# Editing a nanobody against a copper-binding protein

The target is a four-helix bundle copper-binding protein from Acetobacteraceae.

Target sequence: MSGEVQRRIRTCLECHRACLRAAVADLGRRDLEAAAPLARAILDCSQTCLIAADFITRMPSLSAELCAACAAACEACAEHCRRIAGDLPGMQECAEDCRRCADICRGTVPTGRSGGAVS

Starting nanobody sequence: QVQLAETGGGLVQPGGARTLSCAASESIFNRGYQGWYRQAPGKPRELVAEISKNDSAIYGDSLKGRFTISRDNAANTVNLQMNNLAPEDTALYYCNADLFEGGRSKDYWGQGTQVTVSS

Modelled complex:
């Protein structure tokens, strides 16, 4: 298994873990009605990351489409977590891990890497 | 600005062992990924090892289980234990940190330390 494939799997699993921890932290808040849209975004990202990791492990060629969907879910989740991260440290970790997962999934673009900052 | 400094390079006999160390100018272990890359003359730079903030490690394809990455957070160092070295391991070894800054991953690199395995 190549180092790039290993990194994609690890990033997806760490994003999944961070999302689950964020979802639990969000449930600890007393205002569940206001938290429901955020919880849905976090759990959707968590589920897609877990599925992506599973597919990449078994069938890397089929996983490219799923990784693109995972990247989109991760971006949405990261934005939600970022908006409330100042109040909850677990949300900051979730936002960062989701953003990193989105970026690494998009790294299937020939030039996509952290060194390619916007000019 | 984070600064990375490699130590531990030099000449090694085939079958020998060596530990590389990468010191960071500040604590960065919870801000992203840290790792080692290498570049032999005339070859592209390749992943050797990378460790996440959760101590999850990945390794390059060509290492055959001979290398181990570890982190000492109190010392702000990331170490690469290299065992059973062969002439093919001769390369310039670079320390890397992939830190999340401004909503984006950003790479930091050391100057590199040469490891030469005499045949």
């Amino acid at each position: 298994m190549s180092g790039e494939v290993q990194r994609r799997i690890r990033t997806c699993l760490e994003c999944h873990r961070a999302c689950l921890r964020a979802a639990v932290a969000d449930l600890g808040r007393r205002d569940l009605e206001a938290a429901a849209p955020l919880a849905r975004a976090i759990l959707d990202c968590s589920q897609t990351c877990l599925i992506a990791a599973d597919f990449i492990t078994r069938m890397p060629s089929l996983s490219a489409e799923l990784c693109a969907a995972c990247a989109a879910a991760c971006e949405a989740c990261a934005e939600h977590c970022r908006r409330i991260a100042g109040d909850l440290p677990g949300m900051q970790e979730c936002a960062e891990d989701c953003r990193r997962c989105a970026d690494i999934c998009r790294g299937t673009v020939p030039t996509g890497r952290s060194g390619g900052a916007v000019s | 600005q984070v600064q990375l400094a490699e130590t531990g390079g030099g000449l090694v006999q085939p079958g020998g062992a060596r530990t590389l160390s990468c010191a960071a100018s500040e604590s960065i272990f919870n801000r992203g990924y840290q790792g080692w890359y290498r570049q032999a003359p005339g070859k592209p730079r390749e992943l050797v090892a990378e460790i996440s903030k959760n101590d999850s490690a990945i390794y390059g394809d060509s290492l055959k289980g001979r290398f181990t990455i570890s982190r000492d957070n109190a010392a702000n160092t990331v170490n690469l234990q290299m065992n059973n070295l062969a002439p093919e391991d001769t390369a310039l070894y670079y320390c890397n940190a992939d830190l999340f800054e401004g909503g984006r991953s950003k790479d930091y690199w050391g100057q590199g330390t040469q490891v030469t395995v005499s045949s």

However plausible they look, the structures and binding effects described here are computed predictions, not measurements.

## Round 1: N54H, S56E and Y59R

Together, the CDR2 replacements N54H, S56E and Y59R likely disfavor complex formation, and strongly so. In the starting binder, N54 hydrogen-bonds to target R17, S56 rests against target R10, and the backbones at 56 and 59 hydrogen-bond to target R10 and Q6, respectively. The variant cannot be placed reliably on the target, so its contacts offer no explanation. The starting design is kept.

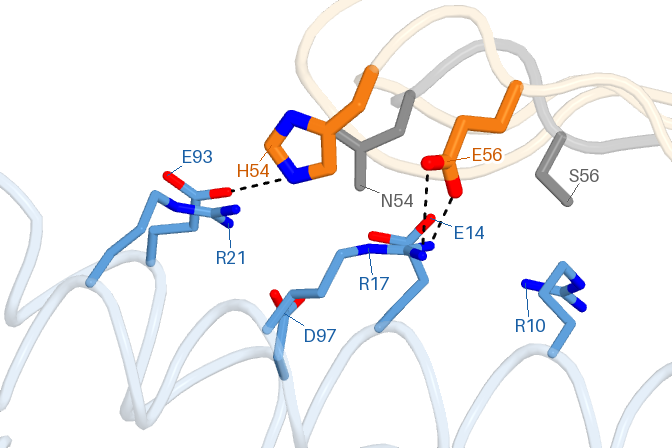
N54H and S56E near target R10, E14 and R17, with old side chains gray, new ones orange and target residues blue. Each close-up shows one of several predicted models, with close polar atoms joined by dashes; the discussion ignores those that don't recur across predictions.

## Round 2: R31D and I51R

For R31D in CDR1 with I51R in CDR2, the predicted effect is highly unfavorable for binding. Binder R31 only grazes target R100, and binder I51 only grazes target R10, yet the variant has no dependable bound structure. Position 51 usually faces a nanobody's core, so a charge there may disturb the fold, though R31D could also contribute. Neither is kept.

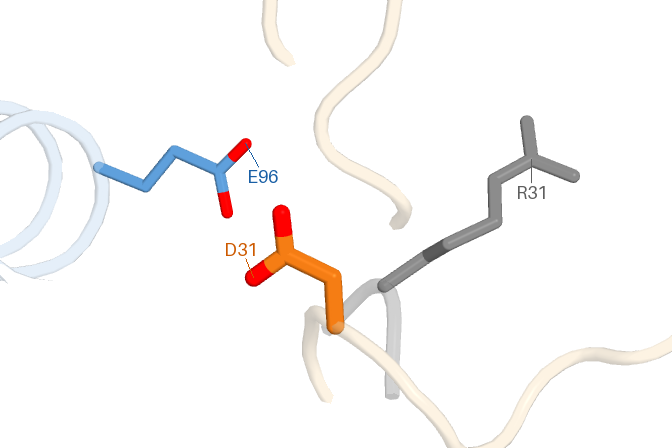
R31D near target E96, with the variant laid onto the earlier design's pose.

## Round 3: D98E and S105R

Under D98E and S105R, both in CDR3, predicted affinity for the target goes up. Beforehand, binder D98 forms a salt bridge and a backbone hydrogen bond with target R100, to which binder S105 also hydrogen-bonds. The longer E98 loses the backbone bond but bridges both R100 and R113 of the target, while binder R105 pairs with target D103.

The new charge pairs plausibly outweigh the cost of bringing binder R105 near target R113 and binder K53 near target R100. Both replacements are carried forward, with their separate effects unknown.

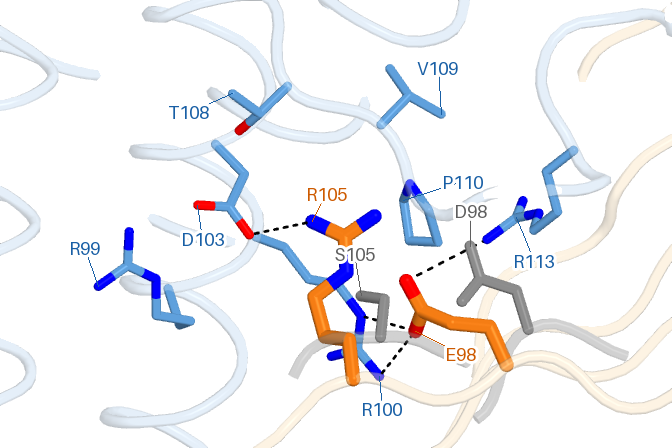
D98E and S105R with target R100, D103 and R113.

## Round 4: Y59I, E98K and R105G

Versus the best design so far, Y59I in CDR2 with E98K and R105G in CDR3 is predicted to bind far worse. No trustworthy complex emerges. Lysine would put a positive charge where binder E98 pairs with target R100 and R113, and glycine cannot keep the salt bridge to target D103. Either could explain the loss, and Y59I cannot be excluded. All are dropped.

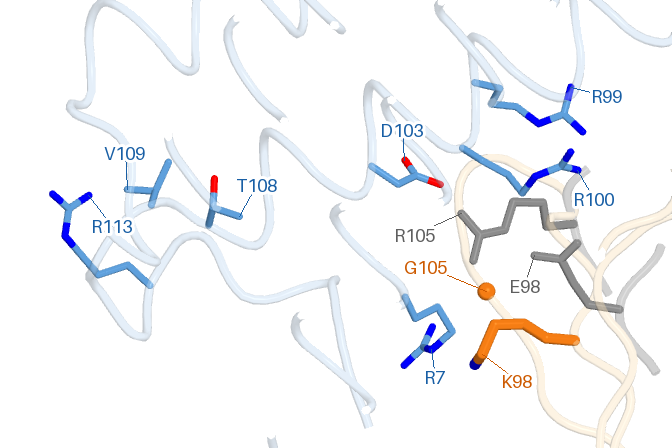
E98K and R105G among target R7, R100, D103 and R113.

## Round 5: E50D and E98I

E50D in CDR2 combined with E98I in CDR3 likely disfavors complex formation by a wide margin. Binder E50 forms salt bridges with target R7, R10 and R113; the shorter D50 keeps those to R7 and R10 but loses the backbone hydrogen bond to R10. Binder I98 gives up the bridges to target R100 and R113 and merely brushes target R7.

The nanobody also shifts, and its Y59 loses the bond to target Q6. This suggests that the acids help position it on the arginines. Both glutamates stay.

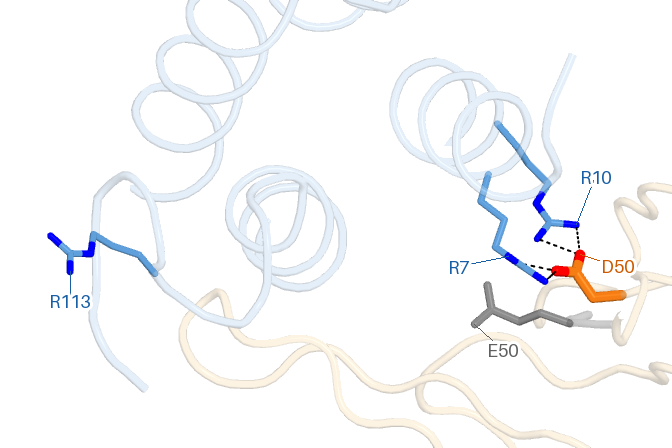
E50D beside target R7, R10 and R113.

## Round 6: I51L, S52I and I58L

The computed effect of I51L, S52I and I58L, all in CDR2, is very unfavorable for binding. Binder S52 hydrogen-bonds to target E14, and binder I58 lies against target Q6, R7 and R10. Isoleucine at 52 removes a hydroxyl and adds bulk, while leucine changes the branching at 51 and 58. A poorer fit is plausible, but the variant's placement is too uncertain to show it. None is retained.

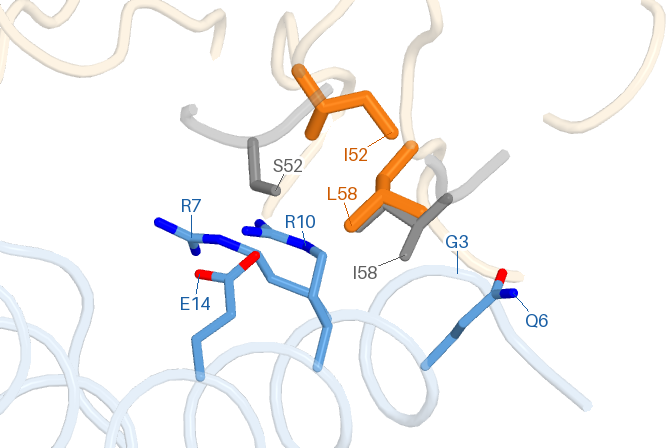
I58L and S52I with target Q6, R7, R10 and E14.

## Round 7: Y59F and N96M

Under Y59F in CDR2 and N96M in CDR3, modelled affinity holds about steady. Binder position 59 bonds to target Q6 through its backbone, which phenylalanine preserves. Binder N96 hydrogen-bonds to target R113, whereas M96 makes no lasting contact. Both that bond and the tyrosine hydroxyl appear dispensable, but the round 3 design remains the best so far.

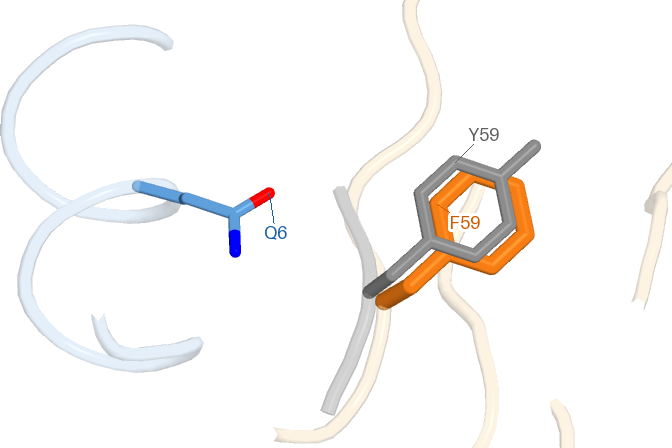
Y59F next to target Q6.

## Round 8: S56V, N96Q and R105W

Compared with the best design so far, S56V in CDR2 with N96Q and R105W in CDR3 is expected to bind about equally well. Binder V56 keeps serine's contacts with target R10, while binder Q96 loses the hydrogen bond to target R113. Tryptophan trades the salt bridge to target D103 for packing against target E96 and R100 and a hydrogen bond to the E96 backbone.

Binder K53 also no longer sits close to target R100. Gains and losses may cancel, and the replacements are not adopted.

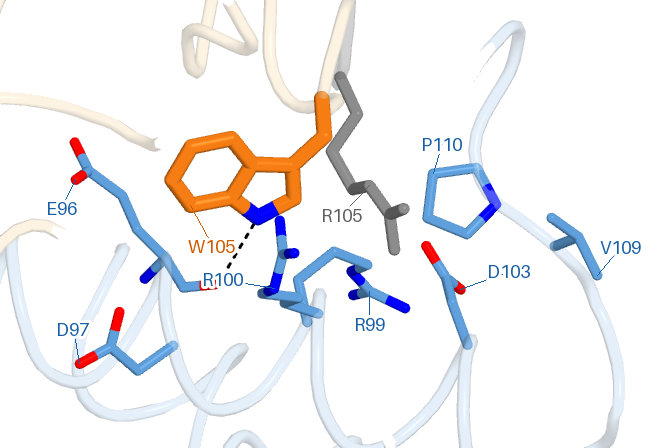
R105W with target E96, R100 and D103.

## Round 9: S56T, E98D and E101R

S56T in CDR2, together with E98D and E101R in CDR3, likely favors complex formation. Binder T56 retains the contacts with target R10 and adds a hydrogen bond to target E14. Restoring binder D98 recovers the backbone bond to target R100 while keeping the salt bridges to R100 and R113.

Binder R101, like the glutamate before it, has no persistent partner. Elsewhere, binder R31 pairs with target E96, and binder R105 replaces K53 as the positive charge close to target R100. The added polar contacts may explain the gain, but no replacement is tested alone. All three are carried forward.

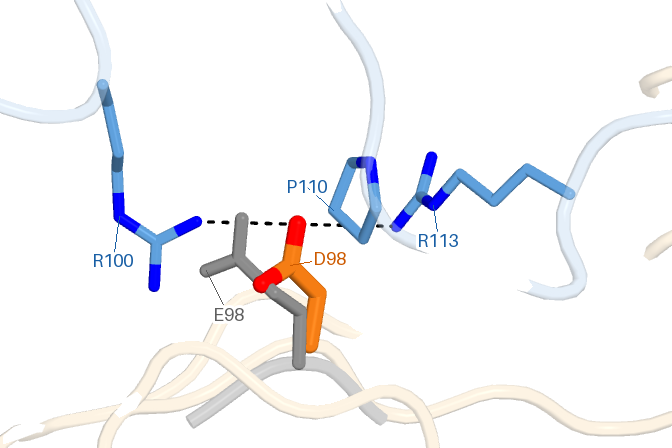
E98D with target R100, P110 and R113.

## Round 10: E50T and I58L

For E50T and I58L in CDR2, the modelled effect on binding is strongly unfavorable. Threonine is neutral and cannot reproduce the salt bridges from binder E50 to target R7, R10 and R113, and leucine may fit differently against target Q6, R7 and R10. Without a reliable bound structure, these remain inferences. The round 9 design stands.

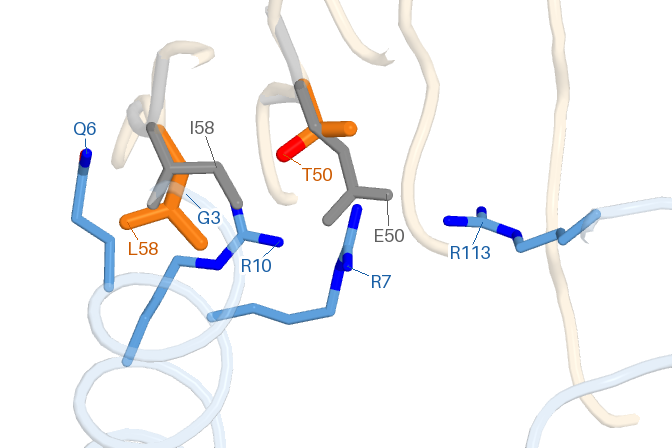
I58L and E50T near target Q6, R7, R10 and R113, with the variant laid onto the earlier design's pose.

## Round 11: K53F and R104N

With K53F in CDR2 and R104N in CDR3, predicted affinity goes down sharply. Binder K53 forms a salt bridge with target D97 that phenylalanine cannot make, while binder R104 has no stable target contact. The lost bridge is the more obvious suspect, but the replacements come together and the variant's position is unresolved. Both are discarded.

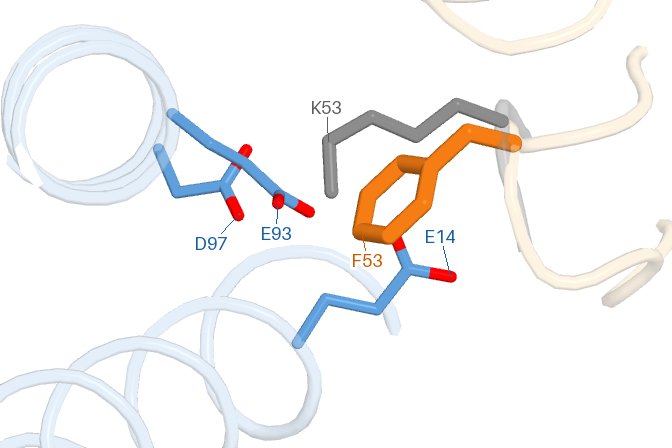
K53F near target E14, E93 and D97, with the variant superimposed on the earlier design's pose.

## Round 12: E50I and D98P

Against the best design so far, E50I in CDR2 with D98P in CDR3 is predicted to bind much worse. The pair removes the acids that engage target R7, R10, R100 and R113, and proline may also distort CDR3. No convincing complex is found, which fits the idea that these arginines need negative partners. The binder keeps E50 and D98.

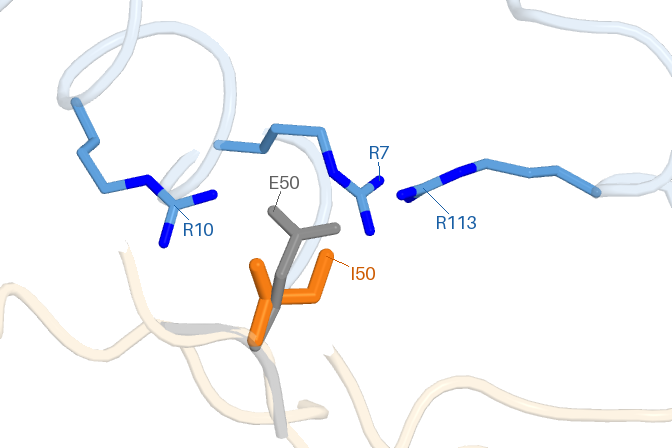
E50I near target R7, R10 and R113, with the variant laid onto the earlier design's pose.

## Round 13: G32A and N54Y

G32A in CDR1 with N54Y in CDR2 likely favors complex formation. At this stage binder N54 simply rests against target E14. Tyrosine spreads over target E14 and D97 and hydrogen-bonds to target R21, E93 and D97. Its reach, and a hydroxyl that can both donate and accept, seem suited to this patch of mixed charges.

Binder A32 makes no consistent contact, though it could influence loop shape. Binder Y33 gains packing against target E14, and binder R105 settles against target D103 and bonds to the backbone of target T108. Salt bridges from binder R31 to target E96, and from binder E50 and D98 to target R113, disappear. Both replacements are carried forward.

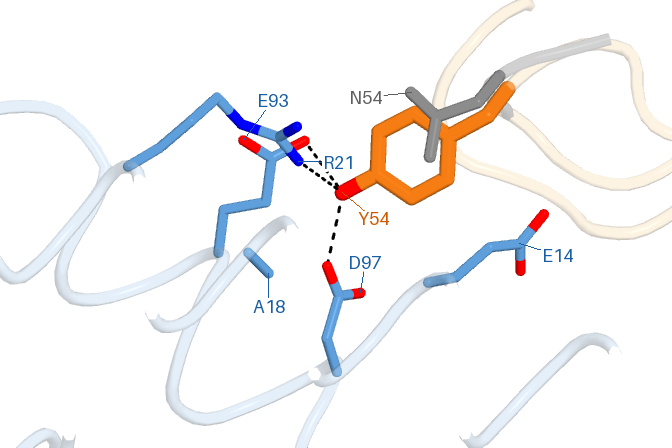
N54Y among target E14, R21, E93 and D97.

## Round 14: I51R, L99F and F100L

The expected effect of I51R in CDR2 with L99F and F100L in CDR3 is unfavorable for binding. Binder F100 lies across target E96, R99 and R100, whereas the smaller leucine covers only E96. Binder positions 51 and 99 have little direct contact before or after. Reduced packing may explain the decline, although arginine at 51 could again strain the fold. The round 13 design is kept.

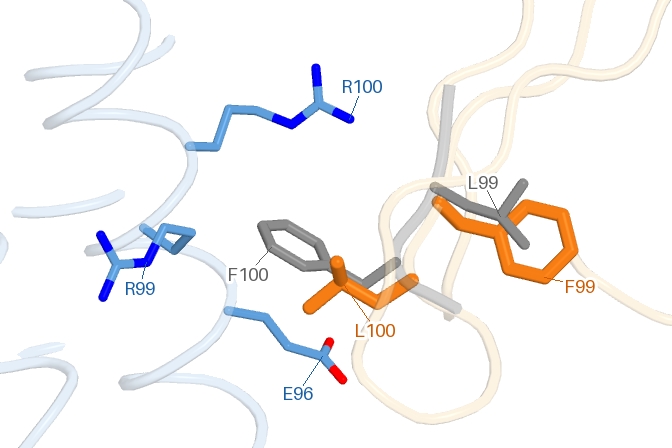
F100L and L99F beside target E96, R99 and R100.

## Round 15: R105Y and D107E

Under R105Y and D107E in CDR3, computed affinity falls steeply. Binder Y105 still lies against target R100, D103 and P110, but the salt bridge to D103 becomes a hydrogen bond, and the bonds to target T108 and T111 vanish. Binder D107 touches target P110 and R113 and pairs backbone to backbone with T111; the longer E107 engages target G112 instead. CDR3 appears to lose its alignment with this target loop, and neither replacement is kept.

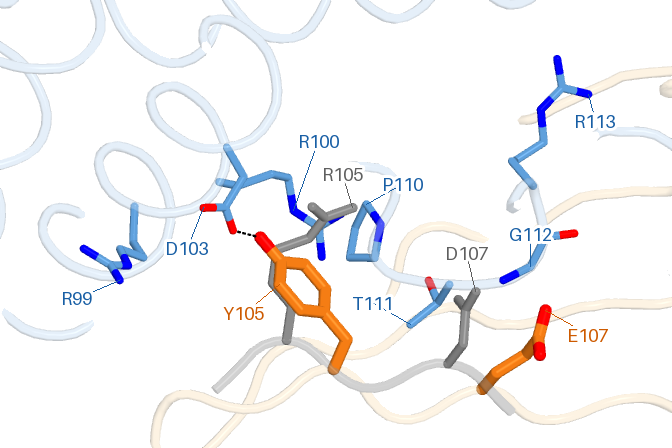
R105Y and D107E with target D103, P110, T111, G112 and R113.

## Round 16: Y59H and F100N

Versus the best design so far, Y59H in CDR2 with F100N in CDR3 is modelled as binding far worse. Binder H59 preserves the backbone bond to target Q6. The small, polar N100 touches only target R99, giving up the ring's contacts with target E96 and R100, and binder Y54 loses its bond to target R21. As in round 14, lost aromatic packing is a reasonable but unisolated cause. Both are dropped.

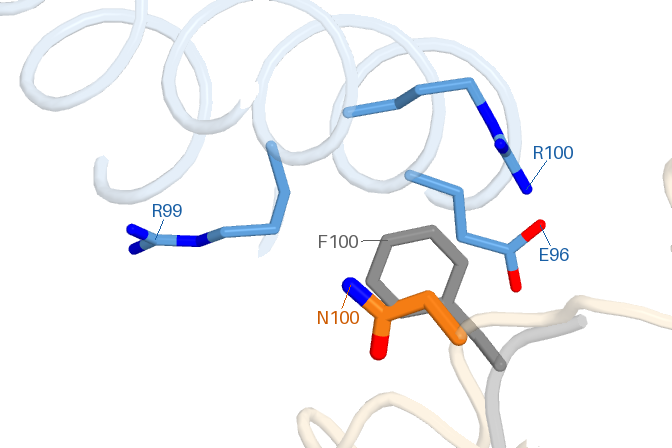
F100N beside target E96, R99 and R100.

## Round 17: F100Y, R104P and R105E

The CDR3 replacements F100Y, R104P and R105E likely disfavor complex formation to a large degree. Binder Y100 keeps contact with target R99 and R100 but exchanges target E96 for P110. Binder E105 holds none of arginine's contacts, perhaps because target D103 repels it. Proline at 104 removes only a glancing contact with target T111 but may reshape CDR3. None is adopted.

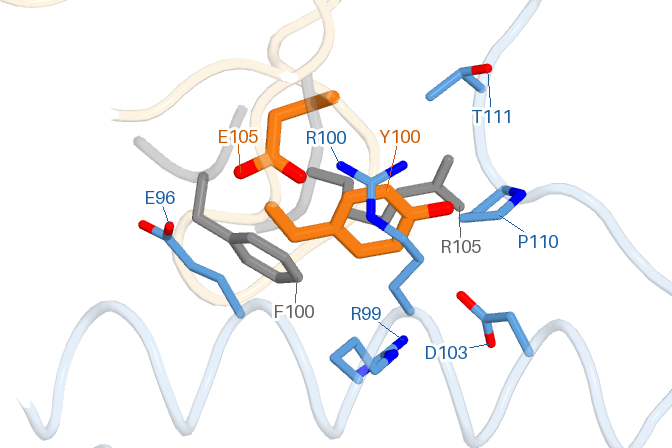
R105E and F100Y near target R99, R100, D103 and P110, with the old binder laid onto the new pose.

## The resulting design

The best design overall comes from round 13 and is predicted to bind far better than the start. It carries G32A, N54Y, S56T, E101R and S105R, with position 98 back at its original aspartate.

Final sequence: QVQLAETGGGLVQPGGARTLSCAASESIFNRAYQGWYRQAPGKPRELVAEISKYDTAIYGDSLKGRFTISRDNAANTVNLQMNNLAPEDTALYYCNADLFRGGRRKDYWGQGTQVTVSS

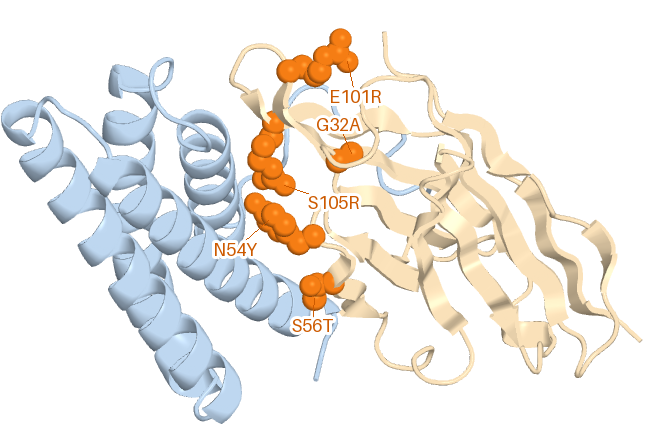
The whole final complex, with the target pale blue, the binder pale orange and side chains that differ from the start as orange spheres.

## What this target wants from a binder

The predictions favor acids facing the target's helical arginines: binder E50 against target R7 and R10, and aspartate or glutamate at binder position 98 against target R100. They favor positive partners for the target's acids, with binder K53 near target E93 and D97 and binder R105 at target D103. Binder R105 and D107 also hold the target loop around T111, although tryptophan at 105 is tolerated in one earlier combination.

Around these charges, the favored binder has aromatic side chains: Y33 against target R10, E14 and R100, Y54 reaching target R21, E93 and D97, and F100 across target E96, R99 and R100. Small residues at binder positions 52 and 56, together with I58, fit around target R10. Binder position 59 works through its backbone and accepts phenylalanine.

The predictions argue against removing or reversing the binder's paired charges, shrinking F100, adding bulk at 52 or placing arginine at 51. Because every round combines replacements, these preferences are firmer as an overall pattern than as verdicts on single residues.